Researcher: The surface this nanobody covers is mostly strands lined with phenylalanine, leucine and methionine, beside a loop that carries a glutamate. The target is a PilZ domain-containing protein from Planctomycetota.
Target sequence: MTTHDETVHGTGFISSTLSISGGSPLDGSATLFQLDGERFGEMHSLVELAISDQALEGRTAAPLSAGAAVSLGFEAPGTPARHGEVVKCDPCGEGWRIGIRLADAA
Starting nanobody: QVQLVESGGGLVQAGGSLRLSCAASGIILSGYFTAWYRQDPGKQRALVARIRPGRPPGYDDSVKGRFTISRDNAKNTVHLQMNSLKPEDTAVYYCNAHNADTFKNYWGQGTQVTVSS

The two are predicted to dock like this:
Amino acid sequence: MTTHDETVHGTGFISSTLSISGGSPLDGSATLFQLDGERFGEMHSLVELAISDQALEGRTAAPLSAGAAVSLGFEAPGTPARHGEVVKCDPCGEGWRIGIRLADAA
Amino acid sequence: QVQLVESGGGLVQAGGSLRLSCAASGIILSGYFTAWYRQDPGKQRALVARIRPGRPPGYDDSVKGRFTISRDNAKNTVHLQMNSLKPEDTAVYYCNAHNADTFKNYWGQGTQVTVSS
Repeated sequence: MTTHDETVHGTGFISSTLSISGGSPLDGSATLFQLDGERFGEMHSLVELAISDQALEGRTAAPLSAGAAVSLGFEAPGTPARHGEVVKCDPCGEGWRIGIRLADAA
Repeated sequence: QVQLVESGGGLVQAGGSLRLSCAASGIILSGYFTAWYRQDPGKQRALVARIRPGRPPGYDDSVKGRFTISRDNAKNTVHLQMNSLKPEDTAVYYCNAHNADTFKNYWGQGTQVTVSS
């Protein structure tokens, strides 16, 4: 039995990235380390994470450059570090929604 | 046990120079990305200088031409040569070593630099 909120696209529909291509929610934050370019060595916190085998989405306070090579460390237990490439950086509230294509797990 | 120990900080007059050193034990610095950060009172740590793979070192714009980062692999140390110091350079300076594959990230305890006018 659904409530009135579910029929009018409540907060669950913001998570539509979670139900299709955005993968499953992941608890905690991630830290992104930039691996190339003039911004090599910058670290950025990502929150509101959704992860799949091939992709990570999250929210950060500062924009990232599309094409940036990155590594990622996760707070969530049992989630090993990953490498990836920034493929999406869209304004989202006072921050930015970041999409990252993940390399195969090492 | 991994340990990074900064030294070389202190009180210096504006226009003067200091050389910071970071000695590492428990890791080999040449296998890590190394950098210097600084922290002003009440603020977050900010990247000052970094060694970049296959490229010249990178610097924050406020220190370009005045600061030089280098690594001595034989002594397992990284240095920050700080010239033409300004009162605005007053901060605690931290050495950082980062492994991007495992995401291991090490910090020293910091060394105070105070530049008087």

Modeller: Every structure and ranking here is computed; no measured affinity supports any of them. Numbers run sequentially along each chain. At the start, the binder's Phe103, in CDR3, packs across target Thr31, Phe33, Ser71, Leu72 and Gly73. CDR2 arginines 52 and 55 form salt bridges with target Glu38, and Arg50 hydrogen-bonds to the loop's backbone.

Researcher: Step 1 combines glycine 31 to aspartate, phenylalanine 33 to tyrosine and arginine 52 to lysine. Gly31 has no steady contact, Phe33 packs on target Phe33 and Phe40, and Arg52 pairs with Glu38 and packs on Phe40. What happens?

Modeller: The triple mutant comes out ahead in the prediction and becomes the baseline. Tyr33 now also packs on target Leu35 and hydrogen-bonds to its backbone. Lys52 gives up the salt bridge but hydrogen-bonds to that same backbone, while Asp31 touches nothing steadily. The tyrosine's added hydroxyl plausibly helps, though the three mutations aren't separated.

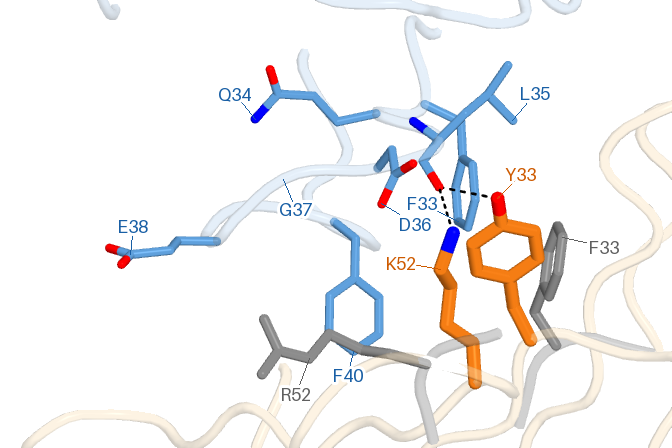
Phenylalanine 33 to tyrosine and arginine 52 to lysine beside target Leu35, Glu38 and Phe40, with the old side chains gray, the new ones orange and the target's residues blue. Here and below, any dashes link polar atoms that lie close in one sampled model; some don't hold up in repeat predictions, and the text doesn't count them.

Researcher: Step 2 brings arginine 55 to isoleucine, glycine 58 to methionine, histidine 98 to phenylalanine and threonine 102 to isoleucine. Arg55 only grazes the loop around Glu38, Gly58 grazes Phe40, His98 packs on target Phe33 and Met43, and Thr102 skims Ala81.

Modeller: By a wide margin, this is a better predicted binder, and all four mutations carry forward. The nanobody shifts on the target. Met58 packs on Gly37 and Phe40, and Phe98 on Phe33, Leu35 and Ser71; Ile55 finds no steady partner and Ile102 still only skims Ala81. Arg50 and Tyr33 lose their backbone hydrogen bonds, but Phe103 adds Met43. More nonpolar surface against a nonpolar patch is a likely reason, shared among the four.

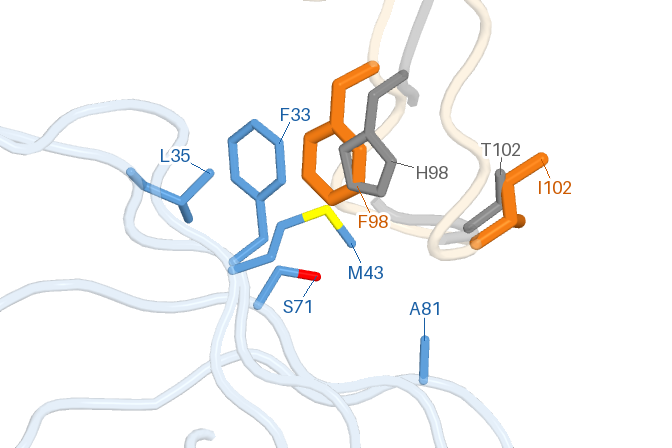
Histidine 98 to phenylalanine and threonine 102 to isoleucine, near target Phe33, Leu35, Ser71 and Ala81.

Researcher: Step 3 tries tyrosine 32 to histidine, proline 53 to serine and asparagine 99 to aspartate. None of the old residues holds a steady contact.

Modeller: It comes out level with the baseline, which stays as it was. The new residues make no steady contacts either, which fits the small effect. Around them, Tyr33 regains its hydrogen bond to the backbone of Leu35, while Phe98 loses its packing on Leu35 and Ser71.

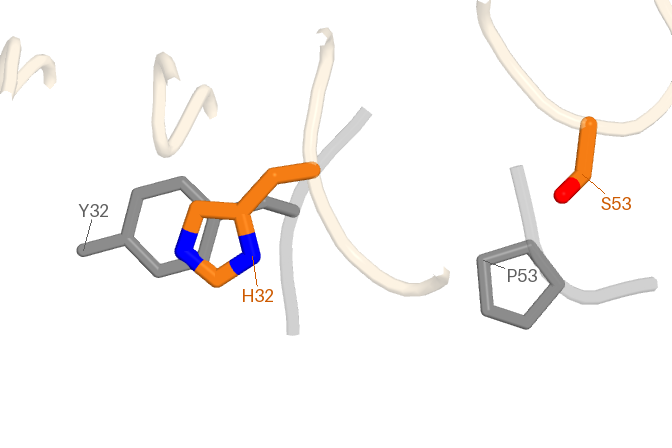
Tyrosine 32 to histidine and proline 53 to serine, with no target residue close enough to be drawn.

Researcher: Step 4 pairs tyrosine 33 to phenylalanine and proline 53 to serine with phenylalanine 103 to asparagine. In the baseline Tyr33 packs on target Leu35 and Phe40, Pro53 is idle, and Phe103 covers Thr31, Phe33, Met43, Ser71, Leu72 and Gly73.

Modeller: This version underperforms in silico, and heavily. The model can't place it reliably, so no new contacts can be read. A small polar asparagine is probably a poor substitute for an aromatic ring on that patch.

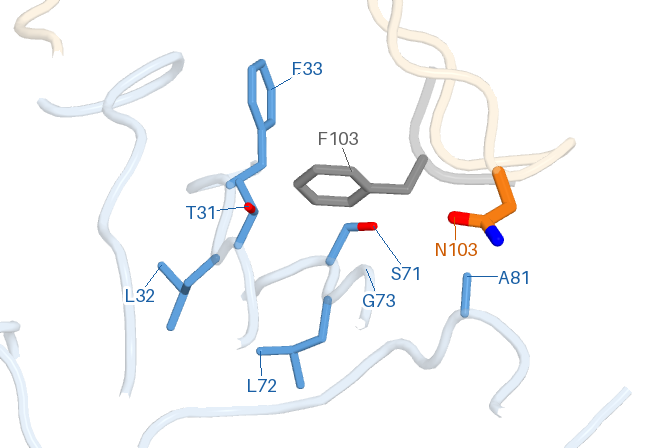
Phenylalanine 103 to asparagine, near target Phe33, Leu72 and Gly73.

Researcher: Step 5 makes tyrosine 33 proline, arginine 50 tyrosine, methionine 58 isoleucine and phenylalanine 103 leucine. Arg50 packs on target Phe40, Met58 on Gly37 and Phe40; the other two hold the patches just described.

Modeller: It falls far behind in the prediction, again without a dependable pose. Proline and leucine both remove aromatic rings, a possible cause, but four changes at once leave the blame open.

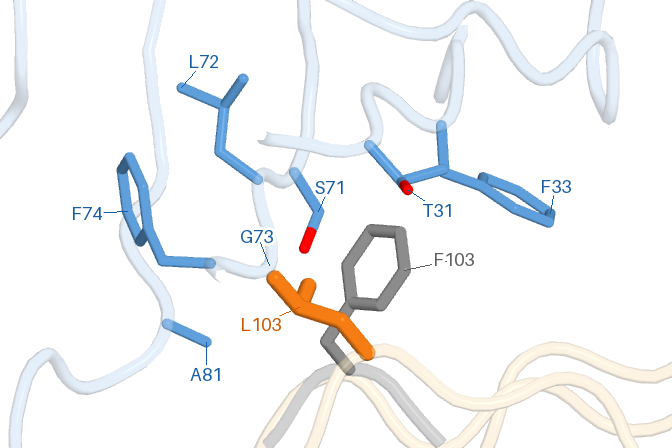
Phenylalanine 103 to leucine, laid onto the earlier design's pose, near target Phe33, Leu72 and Gly73.

Researcher: In step 6, tyrosine 33 to arginine joins phenylalanine 98 to tyrosine and phenylalanine 103 to glutamate. Phe98 packs on target Phe33, Leu35 and Ser71.

Modeller: A far poorer predicted binder results, and its placement is too uncertain to give contacts. Putting charge where aromatic rings met nonpolar side chains likely costs a lot.

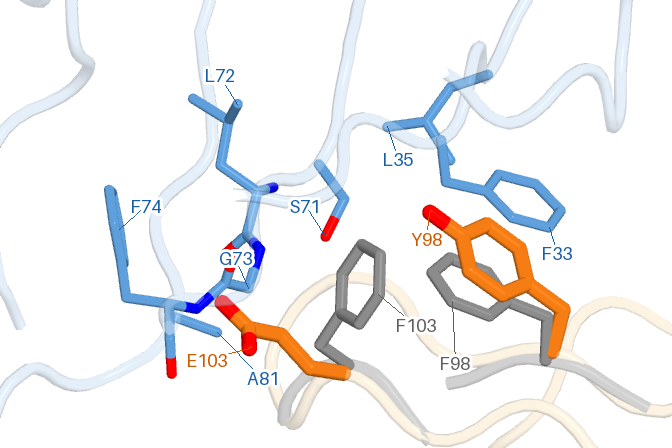
Phenylalanine 103 to glutamate and phenylalanine 98 to tyrosine, laid onto the earlier design's pose, near target Phe33, Leu35 and Leu72.

Researcher: Step 7 is gentler in size: alanine 100 to serine, isoleucine 102 to valine, phenylalanine 103 to leucine. Ala100 packs on target Leu35 and its backbone hydrogen-bonds to Ser71 and His83; Ile102 only skims Ala81.

Modeller: Gentle or not, it underperforms in silico by a large margin, and the interface can't be resolved. Leucine is nonpolar but lacks the ring, which may matter at 103.

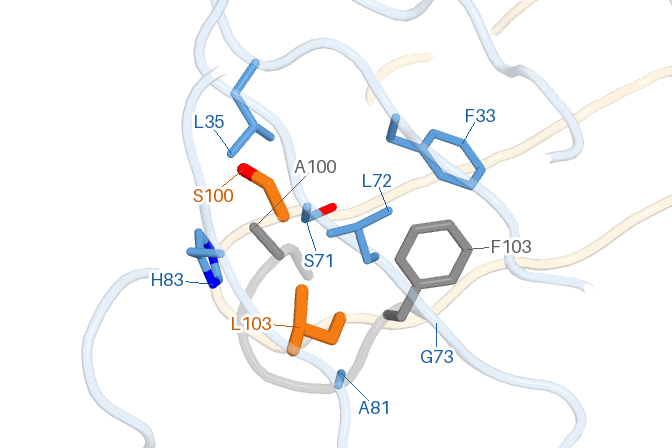
Phenylalanine 103 to leucine and alanine 100 to serine, near target Leu35, Ser71, Leu72 and His83.

Researcher: Step 8 keeps a ring: phenylalanine 103 to tyrosine, with methionine 58 to serine. The old pair covers the strand patch and the Gly37–Phe40 loop.

Modeller: Even so, it lands far behind the baseline, with no trustworthy pose. Serine gives up methionine's nonpolar bulk and tyrosine adds a polar group; either could contribute.

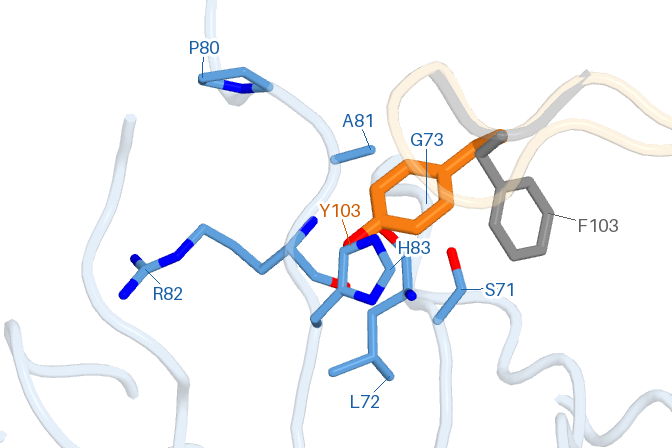
Phenylalanine 103 to tyrosine, laid onto the earlier design's pose, near target Ser71, Leu72 and Gly73.

Researcher: Step 9 changes tyrosine 33 to phenylalanine, methionine 58 to tyrosine, alanine 100 to tyrosine and phenylalanine 103 to histidine. All four old residues pack on the target, Ala100 against Leu35.

Modeller: The prediction makes it a much poorer binder, and no contacts can be assigned. Tyrosine is far larger than alanine, so crowding at 100 is one possible reason.

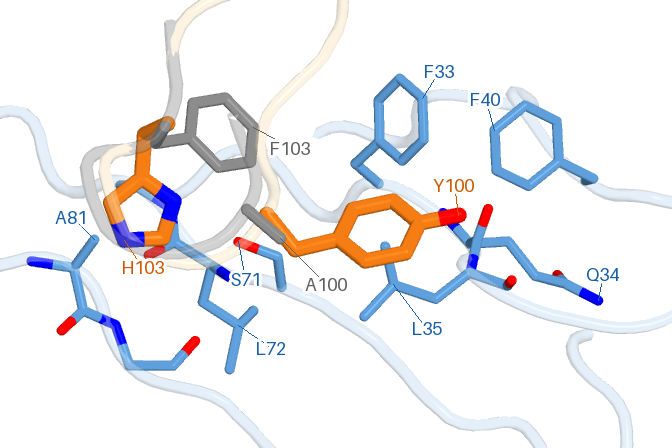
Phenylalanine 103 to histidine and alanine 100 to tyrosine, laid onto the earlier design's pose, near target Leu35, Ser71 and Leu72.

Researcher: Step 10 takes tyrosine 33 to glycine, isoleucine 102 to proline and phenylalanine 103 to isoleucine. Tyr33 and Phe103 pack broadly; Ile102 hardly meets Ala81.

Modeller: It trails the baseline by a long way in silico, its pose unsettled. Two aromatic side chains vanish together, which probably strips away much of the packing.

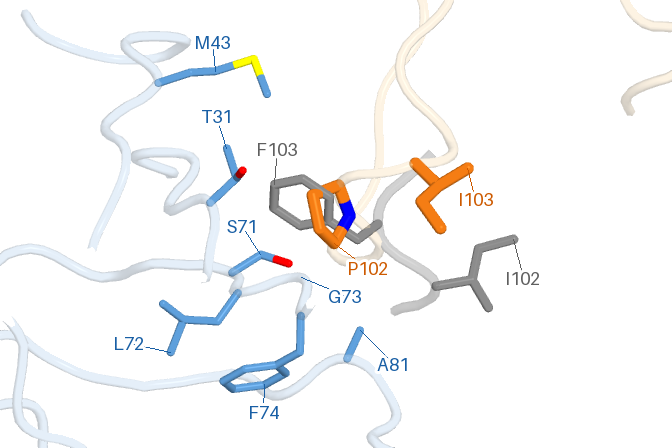
Phenylalanine 103 to isoleucine and isoleucine 102 to proline, laid onto the earlier design's pose, near target Met43, Leu72 and Ala81.

Researcher: Step 11 leaves Phe103 alone. It has aspartate 31 to glycine, tyrosine 33 to phenylalanine, phenylalanine 98 to histidine and asparagine 105 to phenylalanine. Asp31 is idle, and Asn105 brushes target Phe33 and Met43.

Modeller: Far behind in the prediction, with no reliable placement, so Phe103 alone doesn't secure the interface. Histidine is more polar than phenylalanine, a plausible handicap at 98.

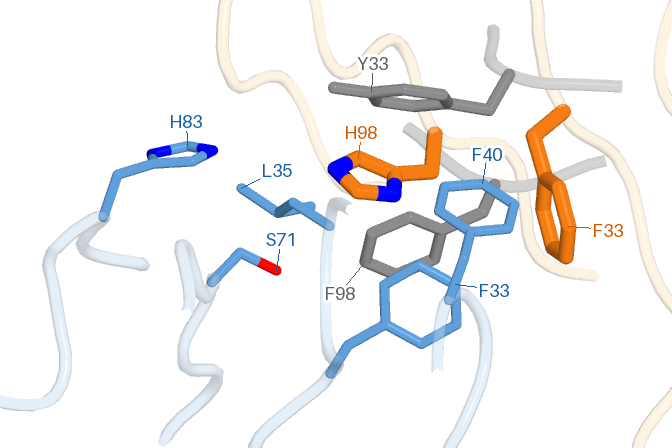
Phenylalanine 98 to histidine and tyrosine 33 to phenylalanine, near target Phe33, Leu35 and Phe40.

Researcher: Step 12 puts leucine at 98 in place of phenylalanine, with tyrosine 33 to phenylalanine and isoleucine 102 to arginine. What becomes of the packing on Phe33, Leu35 and Ser71?

Modeller: It can't be recovered from the model, and the variant is a far poorer predicted binder. Lost aromaticity at 98 or new charge at 102 might explain it; the step doesn't separate them.

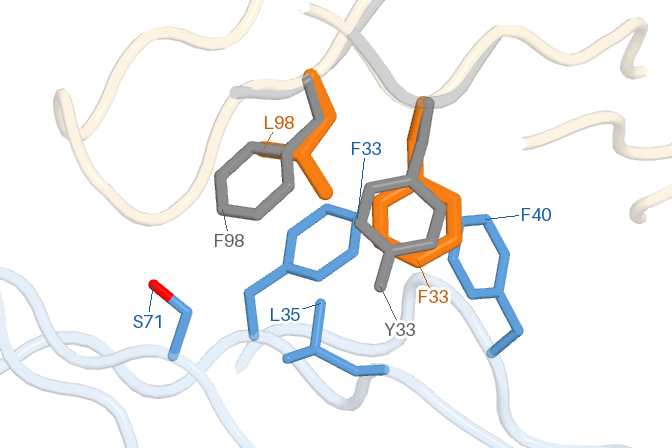
Phenylalanine 98 to leucine and tyrosine 33 to phenylalanine, laid onto the earlier design's pose, near target Phe33, Leu35 and Phe40.

Researcher: Step 13 sets tyrosine 33 to serine, arginine 50 to tryptophan, phenylalanine 103 to serine and asparagine 105 to arginine. The first three old residues pack on the target; Asn105 only brushes it.

Modeller: This one drops well below the baseline in silico, and its contacts are unreadable. Two small polar serines replacing aromatic rings likely leave the nonpolar patch poorly covered.

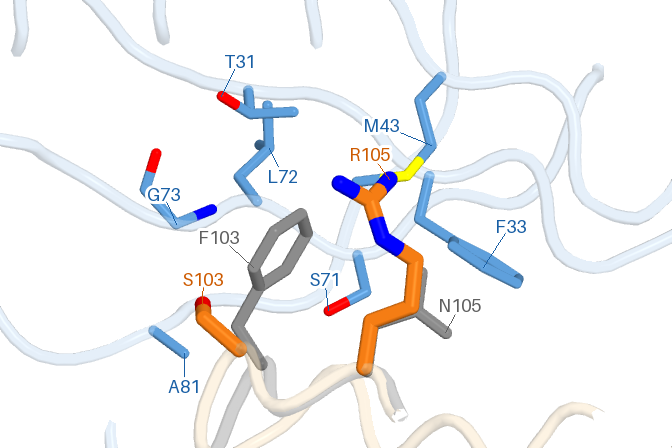
Phenylalanine 103 to serine and asparagine 105 to arginine, laid onto the earlier design's pose, near target Phe33, Met43 and Leu72.

Researcher: Step 14 goes large: phenylalanines 98 and 103 and isoleucine 102 all to tryptophan, plus asparagine 105 to serine. Both phenylalanines sit against target Phe33 and Ser71.

Modeller: Bigger doesn't help: it underperforms heavily, without a confident arrangement. Three bulky side chains may be too much for the space, though that's only an inference.

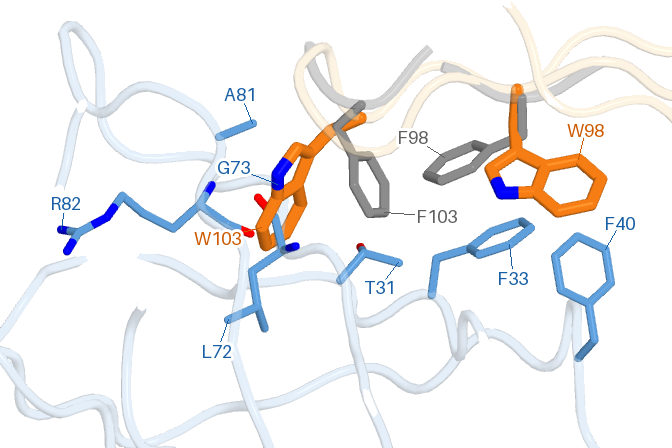
Phenylalanines 103 and 98 to tryptophan, laid onto the earlier design's pose, near target Phe33, Phe40 and Leu72.

Researcher: Step 15 spares both phenylalanines. It has tyrosine 33 to leucine, arginine 50 to histidine and aspartate 101 to asparagine. Asp101 hydrogen-bonds to target His83.

Modeller: It comes out far behind, and the pose is again uncertain. Asparagine lacks aspartate's negative charge, which could weaken the pairing with His83, but the other two mutations may matter as much.

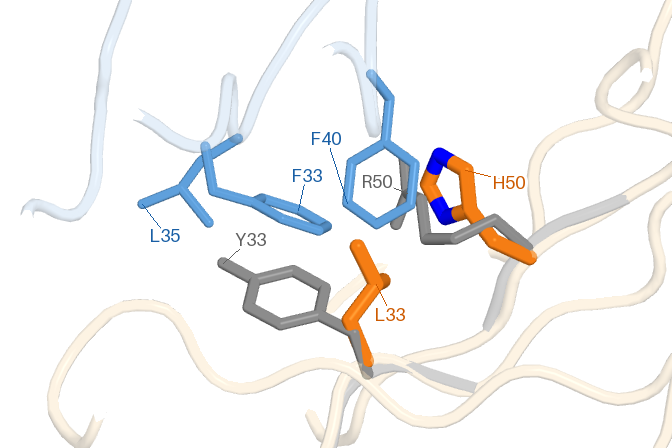
Tyrosine 33 to leucine and arginine 50 to histidine, laid onto the earlier design's pose, near target Leu35 and Phe40.

Researcher: Step 16 is a pair: isoleucine 102 to glutamine and phenylalanine 103 to leucine. Ile102 has only its slight touch on Ala81, Phe103 its broad patch.

Modeller: The pair is a much poorer predicted binder with no dependable contacts. Since Ile102 does so little, losing the ring at 103 is the likelier cause, though not an isolated one.

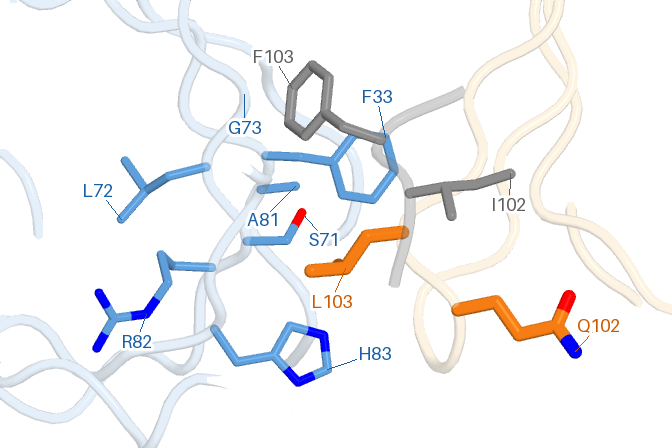
Phenylalanine 103 to leucine and isoleucine 102 to glutamine, near target Phe33, Leu72 and Ala81.

Researcher: Step 17 returns to proline 53 to serine, now with asparagine 105 to glutamine. Pro53 is idle and Asn105 brushes target Phe33 and Met43.

Modeller: It outperforms the baseline in silico, so both mutations are kept. Yet Ser53 is still idle and Gln105 brushes the same two residues, so the contacts don't explain the gain.

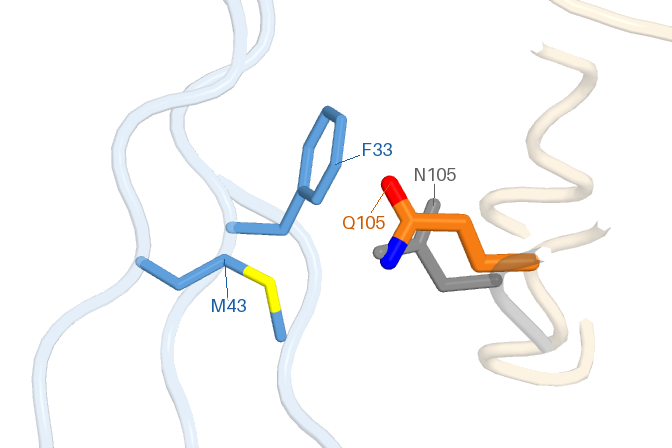
Asparagine 105 to glutamine, near target Phe33 and Met43.

Researcher: Step 18, on that new baseline, makes tyrosine 33 and arginine 50 leucine, alanine 100 serine and aspartate 101 tryptophan. The old four pack on Leu35 and Phe40 and hydrogen-bond around His83.

Modeller: It ends far behind in the prediction, with no pose to trust. Replacing charged Asp101 with tryptophan probably forfeits its hydrogen bond to His83, one loss among several possible.

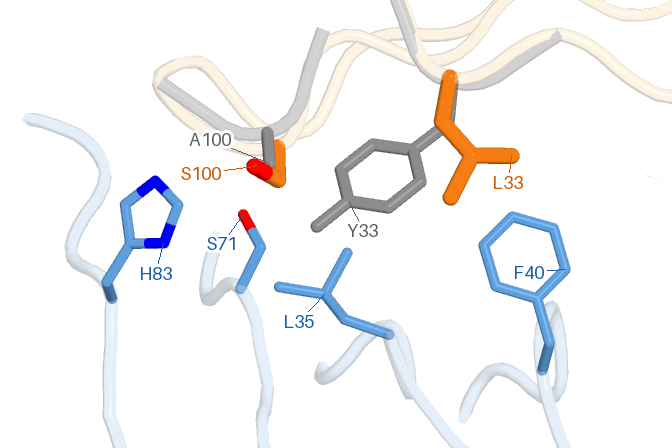
Alanine 100 to serine and tyrosine 33 to leucine, laid onto the earlier design's pose, near target Leu35, Phe40 and His83.

Researcher: Which design stands at the end?

Modeller: The step 17 design, predicted to be a far better binder than the start.
Final nanobody: QVQLVESGGGLVQAGGSLRLSCAASGIILSDYYTAWYRQDPGKQRALVARIKSGIPPMYDDSVKGRFTISRDNAKNTVHLQMNSLKPEDTAVYYCNAFNADIFKQYWGQGTQVTVSS

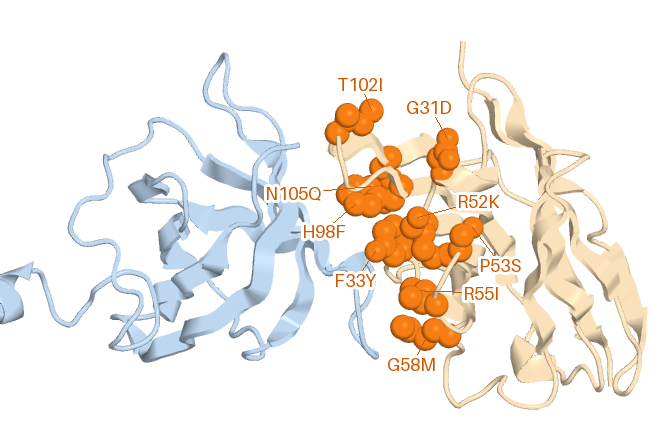
The whole final complex, with the target pale blue, the binder pale orange and the side chains that differ from the start as orange spheres.

Researcher: So what does this target want from a binder?

Modeller: The predictions favor aromatic side chains at three positions: phenylalanine at 103 on the strand patch, phenylalanine at 98 on Phe33 and Leu35, and tyrosine at 33 on Leu35 and Phe40. Every replacement tried at these positions in the later baselines falls far behind, whether polar, charged, smaller or larger, but always in company, so no single loss is proven.

Researcher: And around them?

Modeller: They favor nonpolar methionine at 58 and arginine at 50, both packing on Phe40, small alanine at 100, and aspartate at 101 for His83. These too are only tested in combinations. Serine at 53 looks tolerated, and glutamine at 105 arrives with a gain that can't be assigned. The salt bridges to Glu38 seem dispensable, since the final design ranks ahead without them. Its framework Asp61 does sit near Glu38, a like charge, so adding more negative charge there looks unwise. Above all, avoid trading away the aromatic core, especially several positions at once.